The target was a DUF1311 domain-containing protein from Sphingomonas paeninsulae, possibly a single domain of it.

Target sequence: MIALLIMAAAATCADATTQLEMTMCAGNDAARADVNINRQWSVTYGVMKKRDGSDKTRGGGPGYAPTLLAAQRAWLQFRDKQCVVEGLEYSGGSMQPMIIASCRARMTDMRTKQLAKLVESK

Starting nanobody, numbered sequentially along the chain: QVQLVESGGGLVQAGGSLRLSCAASGSTGSGNYMGWYRQAPGKQRDFLAVIARSGKASYADSVKGRFTISRDNAKNTAYLQMNSLKVEDTAVYYCAAFIYAPYWTLYWGQGTQVTVSS

Co-folded model of the target and the binder:
Amino acid sequence: MIALLIMAAAATCADATTQLEMTMCAGNDAARADVNINRQWSVTYGVMKKRDGSDKTRGGGPGYAPTLLAAQRAWLQFRDKQCVVEGLEYSGGSMQPMIIASCRARMTDMRTKQLAKLVESK
Amino acid sequence: QVQLVESGGGLVQAGGSLRLSCAASGSTGSGNYMGWYRQAPGKQRDFLAVIARSGKASYADSVKGRFTISRDNAKNTAYLQMNSLKVEDTAVYYCAAFIYAPYWTLYWGQGTQVTVSS
């Protein structure tokens, strides 16, 4: 049941024709964005830890990895609060959960690109 | 992109009726859902009704039985039939369209004033 519903809703959001389908596909987008950022986080954070281990010239203060972790924690709080704000503009309607999930997916995908750029090869 | 243009607002006496129209134009048309909201001065924008491309509609409790949303997909137009109007229905009425590209985006019209006099 759940796997079949997820598969049907994940066909595309552009194909959604009911409120249930729109909300479920937005939730699937957010779930995929979470998987993608966790995968990218492992890569980016690992690179930052390796840079800290090899950087002998830094004069003090936090290194790459602790600084990135602090930024990621601040970003997570910002994302969650911003998406609540976007949802509040449409409170009282059946579309509020869809708006919140879509905001979460969008902001998370953008952050994944930012994390990837930090370790992009030249 | 989409432009939404509301029409049909105006002054009406309490107990009267009014029909609002919202025409969608642009590359994506009216989208999967169209809806109506309203905002009285100093208040938040309130949900009234939403209609799917299929024609299935949903309403806020405050207007159920008095307001009817409909749409004409060929014209990319949504309508709000408002009956038994009350002074409390005085507000700016906004049309909305919900479009996926590649995330859900909500587009608003400029609004049309509805004033209900006693």
């Amino acid at each position: 049941m759940i796997a079949l519903l997820i598969m049907a809703a994940a066909a595309t959001c552009a194909d959604a024709t009911t409120q249930l389908e729109m909300t479920m596909c937005a939730g699937n987008d957010a779930a995929r964005a979470d998987v993608n950022i966790n995968r990218q986080w492992s890569v980016t954070y690992g690179v930052m830890k390796k840079r800290d281990g090899s950087d002998k010239t830094r004069g003090g203060g936090p290194g790459y990895a602790p600084t990135l972790l602090a930024a990621q924690r601040a970003w997570l709080q910002f994302r969650d609060k911003q998406c609540v704000v976007e949802g509040l503009e449409y409170s009282g309607g059946s579309m509020q959960p869809m708006i919140i999930a879509s905001c979460r997916a969008r902001m998370t995908d953008m952050r994944t690109k930012q994390l990837a750029k930090l370790v992009e090869s030249k | 992109q989409v432009q939404l243009v509301e029409s049909g607002g105006g002054l009406v006496q309490a107990g009267g009726s009014l029909r609002l129209s919202c025409a969608a134009s642009g590359s994506t048309g009216s989208g999967n859902y169209m809806g109506w909201y309203r905002q009285a001065p100093g208040k938040q924008r309130d949900f009234l009704a939403v209609i799917a491309r299929s024609g299935k509609a949903s309403y806020a409790d405050s207007v159920k039985g008095r307001f009817t949303i409909s749409r004409d997909n060929a014209k990319n137009t949504a309508y709000l039939q408002m009956n038994s109007l009350k002074v409390e229905d005085t507000a700016v009425y906004y049309c909305a369209a919900f479009i996926y590209a590649p995330y859900w985006t909500l587009y608003w019209g400029q609004g049309t004033q509805v004033t209900v006099s006693s």

Nothing was measured in the lab; every structure and every call on a mutation's effect came from computational prediction.

## Round 1: Tyr33→Thr

The Tyr33→Thr variant, mutated in CDR1, was expected to bind more tightly than the starting nanobody. The tyrosine had rested against target Met22. Threonine kept that contact and added a hydrogen bond to the backbone of target Ala16, while binder Trp104 also reached Ala16. A short hydroxyl-bearing side chain probably suited this close approach to the target's loop. The variant became the template.

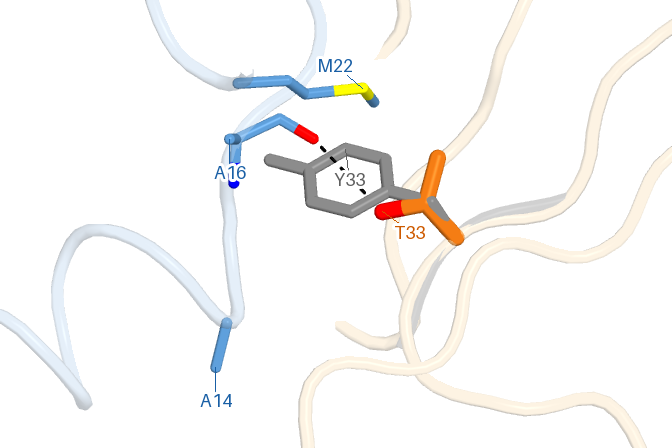
Tyr33→Thr near target Ala14, Ala16 and Met22, with the old binder laid onto the new pose; close-ups show old side chains in gray, new ones in orange and target residues in blue. Throughout, dashed lines are the polar contacts of just the one model drawn; some don't hold up in repeat predictions, and the text doesn't count them.

## Round 2: Pro102→Lys, Tyr103→Asp, Trp104→Asp

Together, Pro102→Lys, Tyr103→Asp and Trp104→Asp in CDR3 appeared to compromise predicted binding. Tyr103 had lain against target Ala105, Arg106 and Asp109, hydrogen-bonding to the last. Asp103 formed a salt bridge with target Lys113 but sat near the like charge of Asp109. Asp104 met target Arg106 instead of Ala16, Met22 and Met98, and the backbone of Lys102 bonded to target Arg32. The pose shifted, and the new polar contacts seemed a poor exchange for two aromatic rings. The template was unchanged.

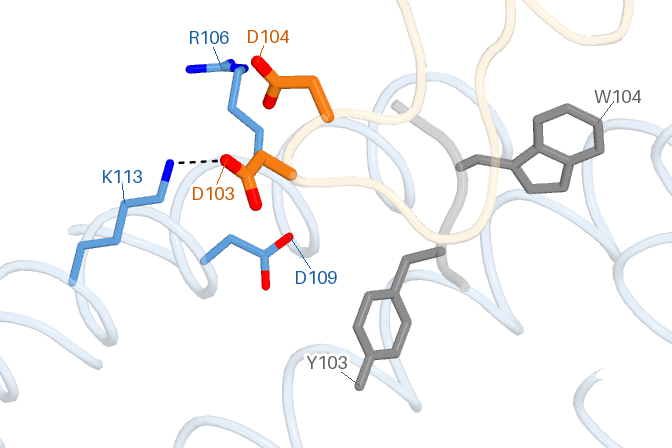
Tyr103→Asp and Trp104→Asp with target Arg106, Asp109 and Lys113, the old binder laid onto the new pose.

## Round 3: Ser58→Asp

With Ser58→Asp in CDR2, engagement with the target was predicted to be preserved. Serine had hydrogen-bonded to target Thr17, whereas aspartate leaned on neighbouring Thr18. The serine's bond therefore looked dispensable, and the template kept Ser58 for lack of any clear gain.

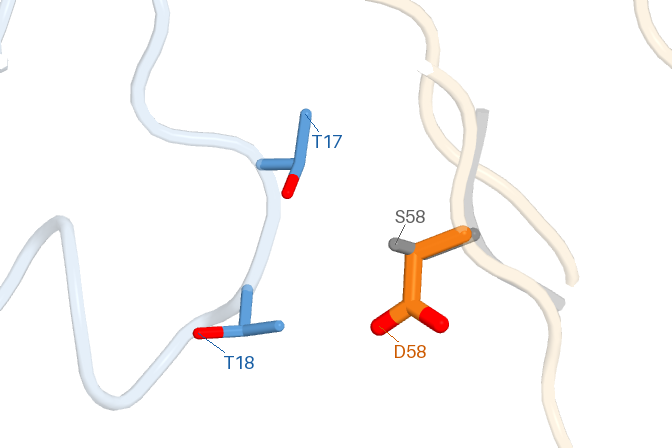
Ser58→Asp beside target Thr17 and Thr18.

## Round 4: Phe98→Tyr

Carrying Phe98→Tyr in CDR3, the binder formed a weaker modelled interaction than the template. Phenylalanine had nestled among target Met22, Met95 and Met98, but tyrosine only grazed Met95. Binder Trp104 also lost target Ala16, although framework Gln44 gained a hydrogen bond to the backbone of target Ser91. The added hydroxyl was probably hard to accommodate among the greasy methionines. The mutation was dropped.

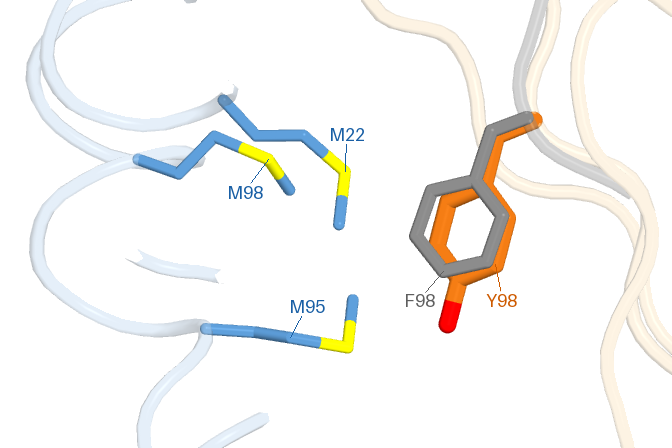
Phe98→Tyr with target Met22, Met95 and Met98.

## Round 5: Thr33→Arg

In silico, the Thr33→Arg variant's affinity declined relative to the template. Arginine still touched target Met22, but the hydrogen bond to the Ala16 backbone disappeared, as did binder Trp104's contact with Ala16. Both gains of round 1 were thus undone, suggesting that arginine, like tyrosine, was too large here. Thr33 stayed.

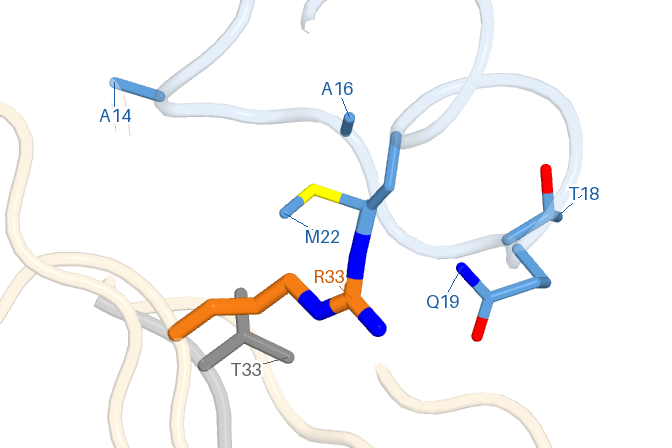
Thr33→Arg near target Ala16, Thr18, Gln19 and Met22.

## Round 6: Tyr103→Leu

The Tyr103→Leu variant was expected to bind more weakly than the template. No reliable pose emerged, so leucine's contacts could not be read. Tyrosine had offered a flat ring to the target helix at Ala105 and Arg106, plus a hydrogen bond to Asp109. Leucine could supply neither, which may explain the decline. Tyr103 was retained.

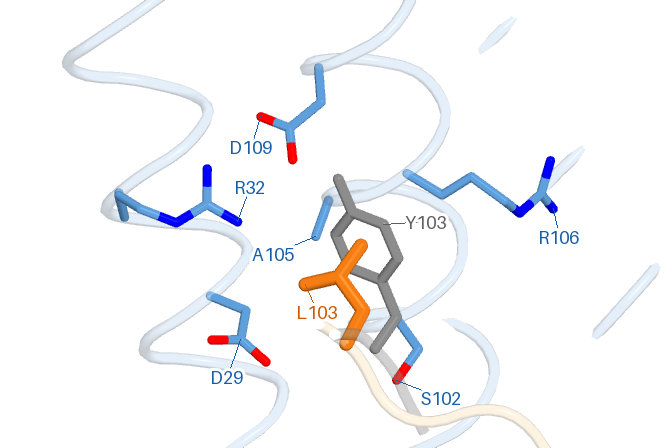
Tyr103→Leu with target Ala105, Arg106 and Asp109 among the surrounding residues.

## Round 7: Lys56→Leu, Ser58→Tyr, Trp104→His

Combining Lys56→Leu and Ser58→Tyr in CDR2 with Trp104→His appeared to compromise predicted binding severely. In the template, Lys56 had touched target Thr17 and paired with Glu21, Ser58 had bonded to Thr17, and Trp104 had covered Ala16, Met22 and Met98. The variant could not be placed with confidence. Losing a salt bridge and a broad nonpolar surface was a plausible cause, but no single mutation could be blamed. None was kept.

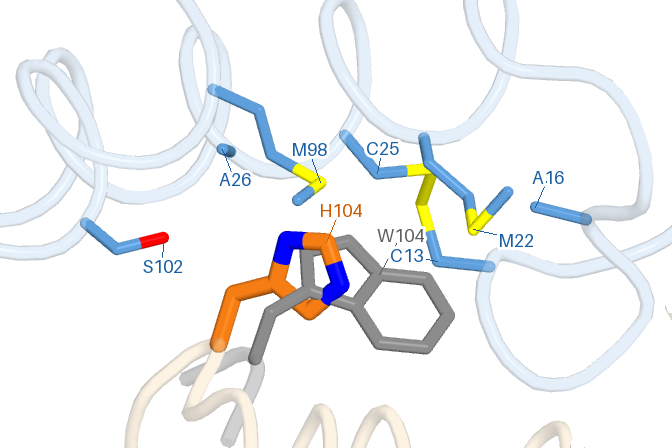
Trp104→His near target Ala16, Met22, Cys25, Ala26 and Met98.

## Round 8: Tyr103→Ile

With Tyr103→Ile, engagement with the target was predicted to be greatly impaired. The binder's placement was again uncertain. Like leucine, isoleucine lacked the ring and the hydroxyl needed to reproduce tyrosine's contacts with target Ala105, Arg106 and Asp109, so hydrophobicity alone seemed insufficient. Its branching next to the backbone may also have strained the loop. The template stood.

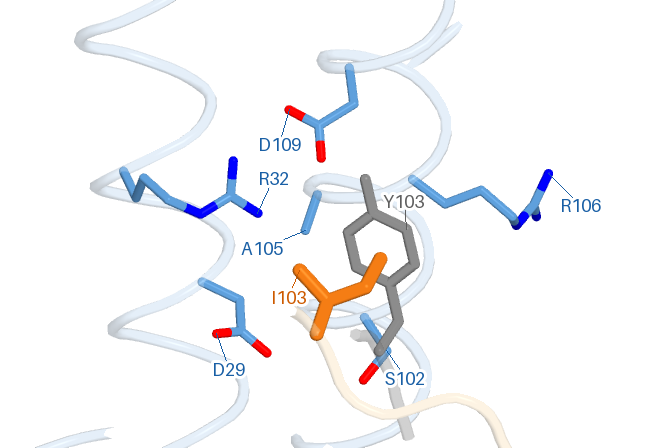
Tyr103→Ile with target Ser102, Ala105, Arg106 and Asp109 nearby.

## Round 9: Phe98→Pro, Trp104→Tyr, Leu106→Ala

Carrying Phe98→Pro, Trp104→Tyr and Leu106→Ala, the binder formed a far weaker modelled interaction than the template. Phe98 and Trp104 had shared the target's methionine patch, and Leu106 had rested on target Tyr90. All three replacements were smaller, and proline also constrained the backbone. With no trustworthy pose, the loss of nonpolar bulk across CDR3 remained only a likely explanation. The set was discarded.

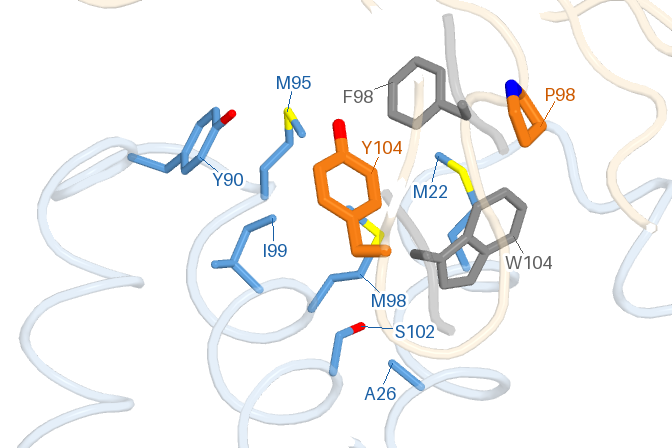
Trp104→Tyr and Phe98→Pro near target Met22, Tyr90, Met95 and Met98.

## Round 10: Asn32→Asp, Ser54→Gly, Lys56→Pro

In silico, the affinity of the variant with Asn32→Asp, Ser54→Gly and Lys56→Pro fell below the template's. Asn32 had touched target Ala14 and Ser54 had hydrogen-bonded to Asp15, but neither replacement held a lasting contact. Pro56 stayed against target Thr17 without the salt bridge to Glu21. Binder Trp104 and Trp108 also lost hydrogen bonds, to the target's Met22 backbone and Tyr90 respectively. These scattered losses probably added up, and the mutations were not adopted.

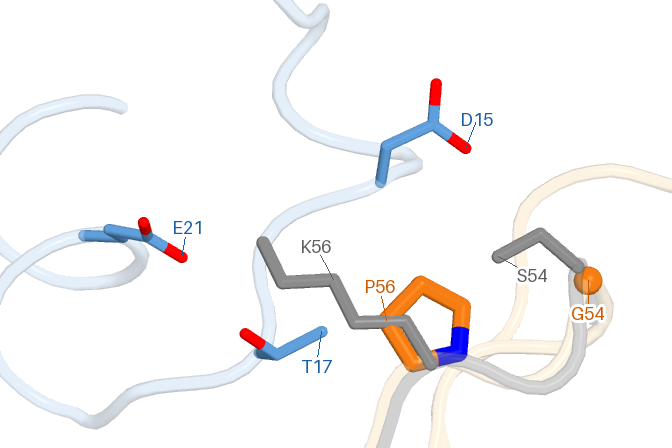
Lys56→Pro and Ser54→Gly beside target Asp15, Thr17 and Glu21.

## Round 11: Arg53→Lys, Ser58→Arg, Tyr100→His

The variant with Arg53→Lys, Ser58→Arg and Tyr100→His was expected to bind much more tightly than the template. Position 53 made no stable contact before or after. Where Ser58 had offered only a hydrogen bond, Arg58 lay along target Thr17 and Thr18 and bonded to the Thr17 backbone. In CDR3, His100 kept tyrosine's contact with target Cys13 and its hydrogen bond to Asp29, and reached Cys25. Binder Trp104 gained target Cys25 and Ala26.

Arginine's reach and histidine's compact ring may both have improved the fit, though their contributions could not be separated. All three mutations entered the template.

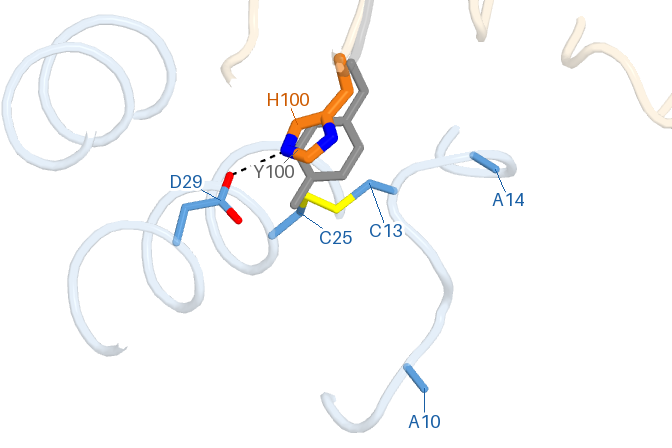
Tyr100→His near target Cys13, Cys25 and Asp29.

## Round 12: Trp104→Met

Trp104→Met appeared to be neutral for predicted binding. Tryptophan had spanned target Ala16, Met22, Cys25, Ala26 and Met98 and bonded to the Met22 backbone. Methionine kept Cys25 and Met98, and its own backbone bonded to target Ser102. Meanwhile, binder His100 settled against target Asp29, and Leu106 against target Met98. A flexible nonpolar chain evidently could stand in for the ring, perhaps helped by its neighbours. The template kept Trp104.

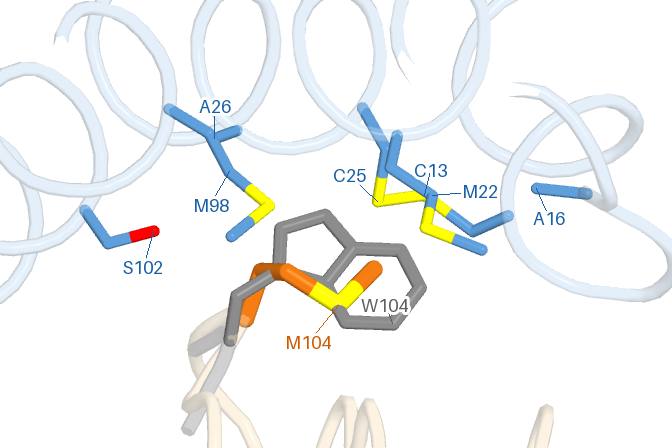
Trp104→Met with target Met22, Cys25, Met98 and Ser102 among the surrounding residues.

## Round 13: Asn32→His, Val50→Gln, Trp104→Phe

With Asn32→His, Val50→Gln and Trp104→Phe, engagement with the target was predicted to be badly impaired. His32 lost asparagine's hydrogen bond to the target Cys13 backbone and merely brushed Ala14. Val50 had sat against target Thr17, whereas the longer, polar glutamine only skimmed Thr17, Thr18 and Met22. Phe104 kept most of tryptophan's packing but lost target Ala16 and the bond to the Met22 backbone. Since methionine had been tolerated without those two, the other mutations may have mattered, though neither was tested alone. The template was unchanged.

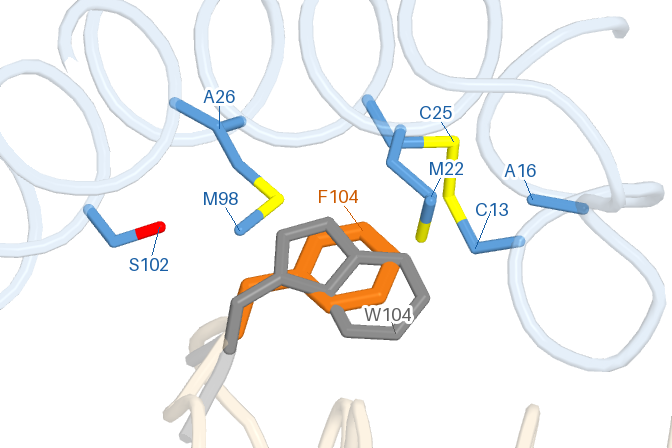
Trp104→Phe near target Met22, Cys25, Ala26 and Met98.

## Round 14: Ile99→Leu

Carrying Ile99→Leu in CDR3, the binder formed a stronger modelled interaction than the template. Neither side chain held a contact with the target, so the effect was presumably indirect, perhaps through loop shape. Binder Phe98 gained target Ala16 and Cys25 while leaving Met95, and Tyr103 gained target Asp29. Binder Thr33 lost target Met22, and Lys56 lost its salt bridge to Glu21. The contacts alone did not explain why this trade was favorable. Leu99 joined the template.

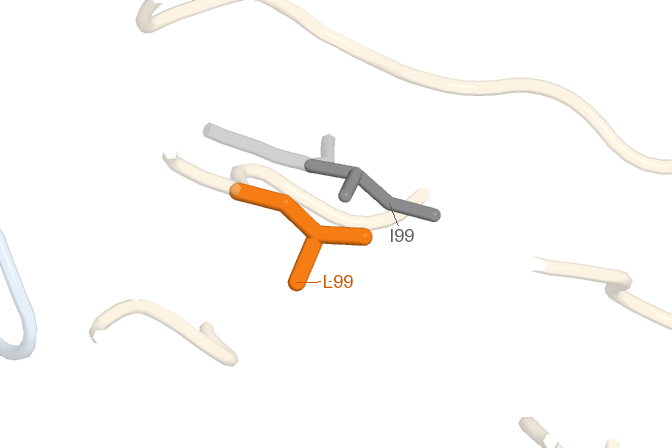
Ile99→Leu, with no target residue close enough to be drawn.

## Round 15: Gly31→Arg

In silico, the affinity of the Gly31→Arg variant, mutated in CDR1, was on par with the template. Both residues only brushed target Ala14. Binder Asn32 and Thr33 gained contacts with Ala14, while Ala52 and Ser54 lost theirs with target Asp15. The changes may have cancelled out, and Gly31 stayed.

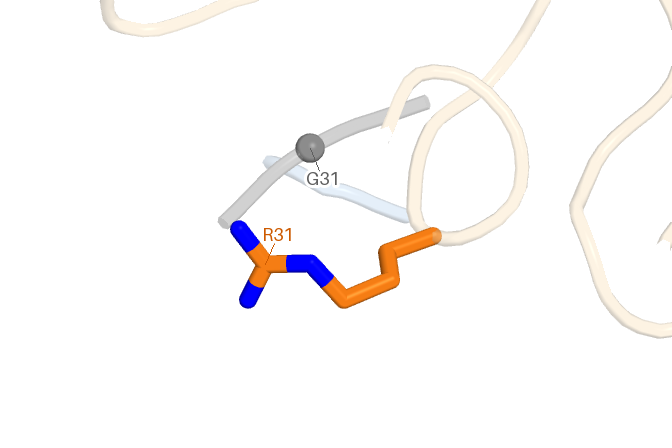
Gly31→Arg with the old binder laid onto the new pose and no target residue close enough to be drawn.

## Round 16: Phe98→Leu

The Phe98→Leu variant was expected to bind far more weakly than the template. Leucine kept target Met22 and Met98 but no longer reached Ala16 or Cys25. Binder Tyr37 lost target Met95, and Tyr103 and Trp104 lost contacts with target Asp29. Lys56 recovered its salt bridge to target Glu21, which did not compensate. Taken with round 4, this suggested that the site needed a full aromatic ring without a polar tip. Phe98 was retained.

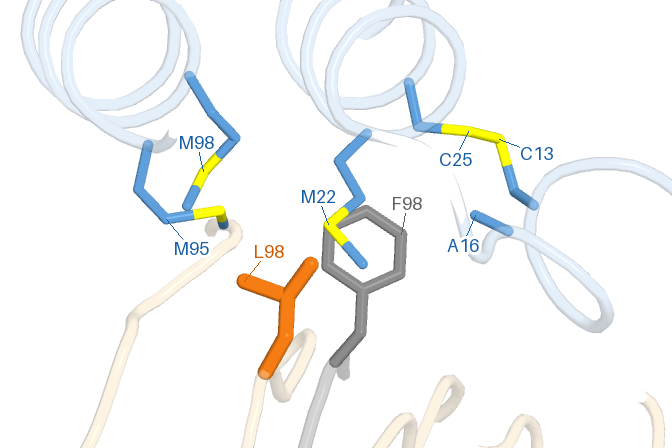
Phe98→Leu near target Ala16, Met22, Cys25 and Met98.

## Round 17: Pro102→Ser

Pro102→Ser appeared to leave predicted binding unchanged. Neither residue stayed in contact with the target, but the pose shifted. Binder Thr33 lost its bond to the target Ala16 backbone, and Phe98 lost Ala16 and Cys25. In exchange, binder Trp104 reached Ala16, Lys56 met target Asp15, and the Tyr103 backbone bonded to target Ser102. Proline's rigidity seemed unnecessary, but the mutation offered no gain and was left out.

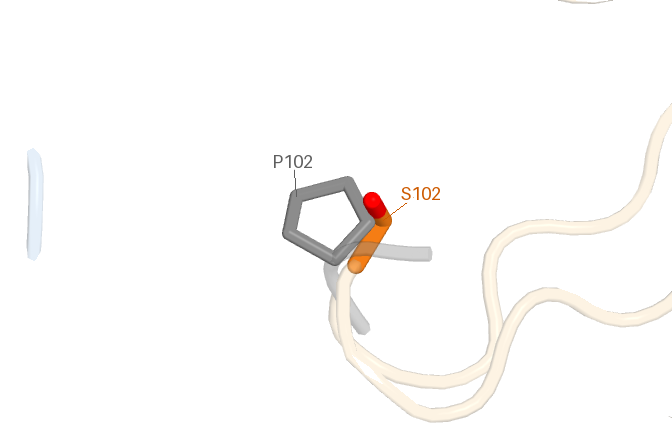
Pro102→Ser, with no target residue close enough to be drawn.

## The final design

The best design was the round 14 template, carrying Tyr33→Thr, Arg53→Lys, Ser58→Arg, Ile99→Leu and Tyr100→His. It had a confidently modelled interface and was predicted to bind far better than the starting nanobody.

Final sequence: QVQLVESGGGLVQAGGSLRLSCAASGSTGSGNTMGWYRQAPGKQRDFLAVIAKSGKARYADSVKGRFTISRDNAKNTAYLQMNSLKVEDTAVYYCAAFLHAPYWTLYWGQGTQVTVSS

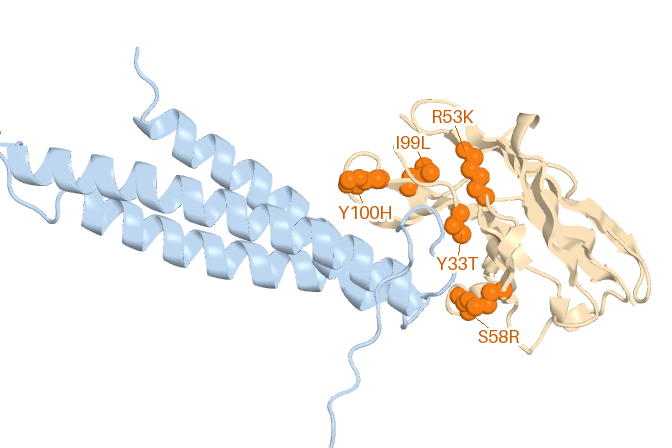
The whole final complex, with the target in pale blue, the binder in pale orange and the side chains that differ from the start as orange spheres.

## What the predictions favored

The predictions favored an interface built on CDR3. Binder position 98 needed phenylalanine against target Ala16, Met22, Cys25 and Met98, and position 103 needed tyrosine to cover the target helix at Ala105 and Arg106 and bond to Asp109. Position 104 accepted tryptophan or methionine near target Cys25. Binder Tyr37, Leu106 and Trp108 completed the nonpolar surface around target Tyr90, Met95 and Met98, and leucine was preferred to isoleucine at binder position 99 despite making no contact.

Around that core, the models favored hydrogen-bonding side chains of suitable length: a small threonine at 33 for the target Ala16 backbone and, supported only as part of a group, arginine at 58 for Thr17 and histidine at 100 for Asp29. Binder positions 31 and 102 each tolerated a substitution.

The changes to avoid were bulky residues at 33, tyrosine or leucine at 98, and aliphatic residues at 103. Combinations that stripped nonpolar bulk from CDR3, or removed CDR1 and CDR2 contacts with the target loop from Cys13 to Thr18, were also predicted to weaken binding.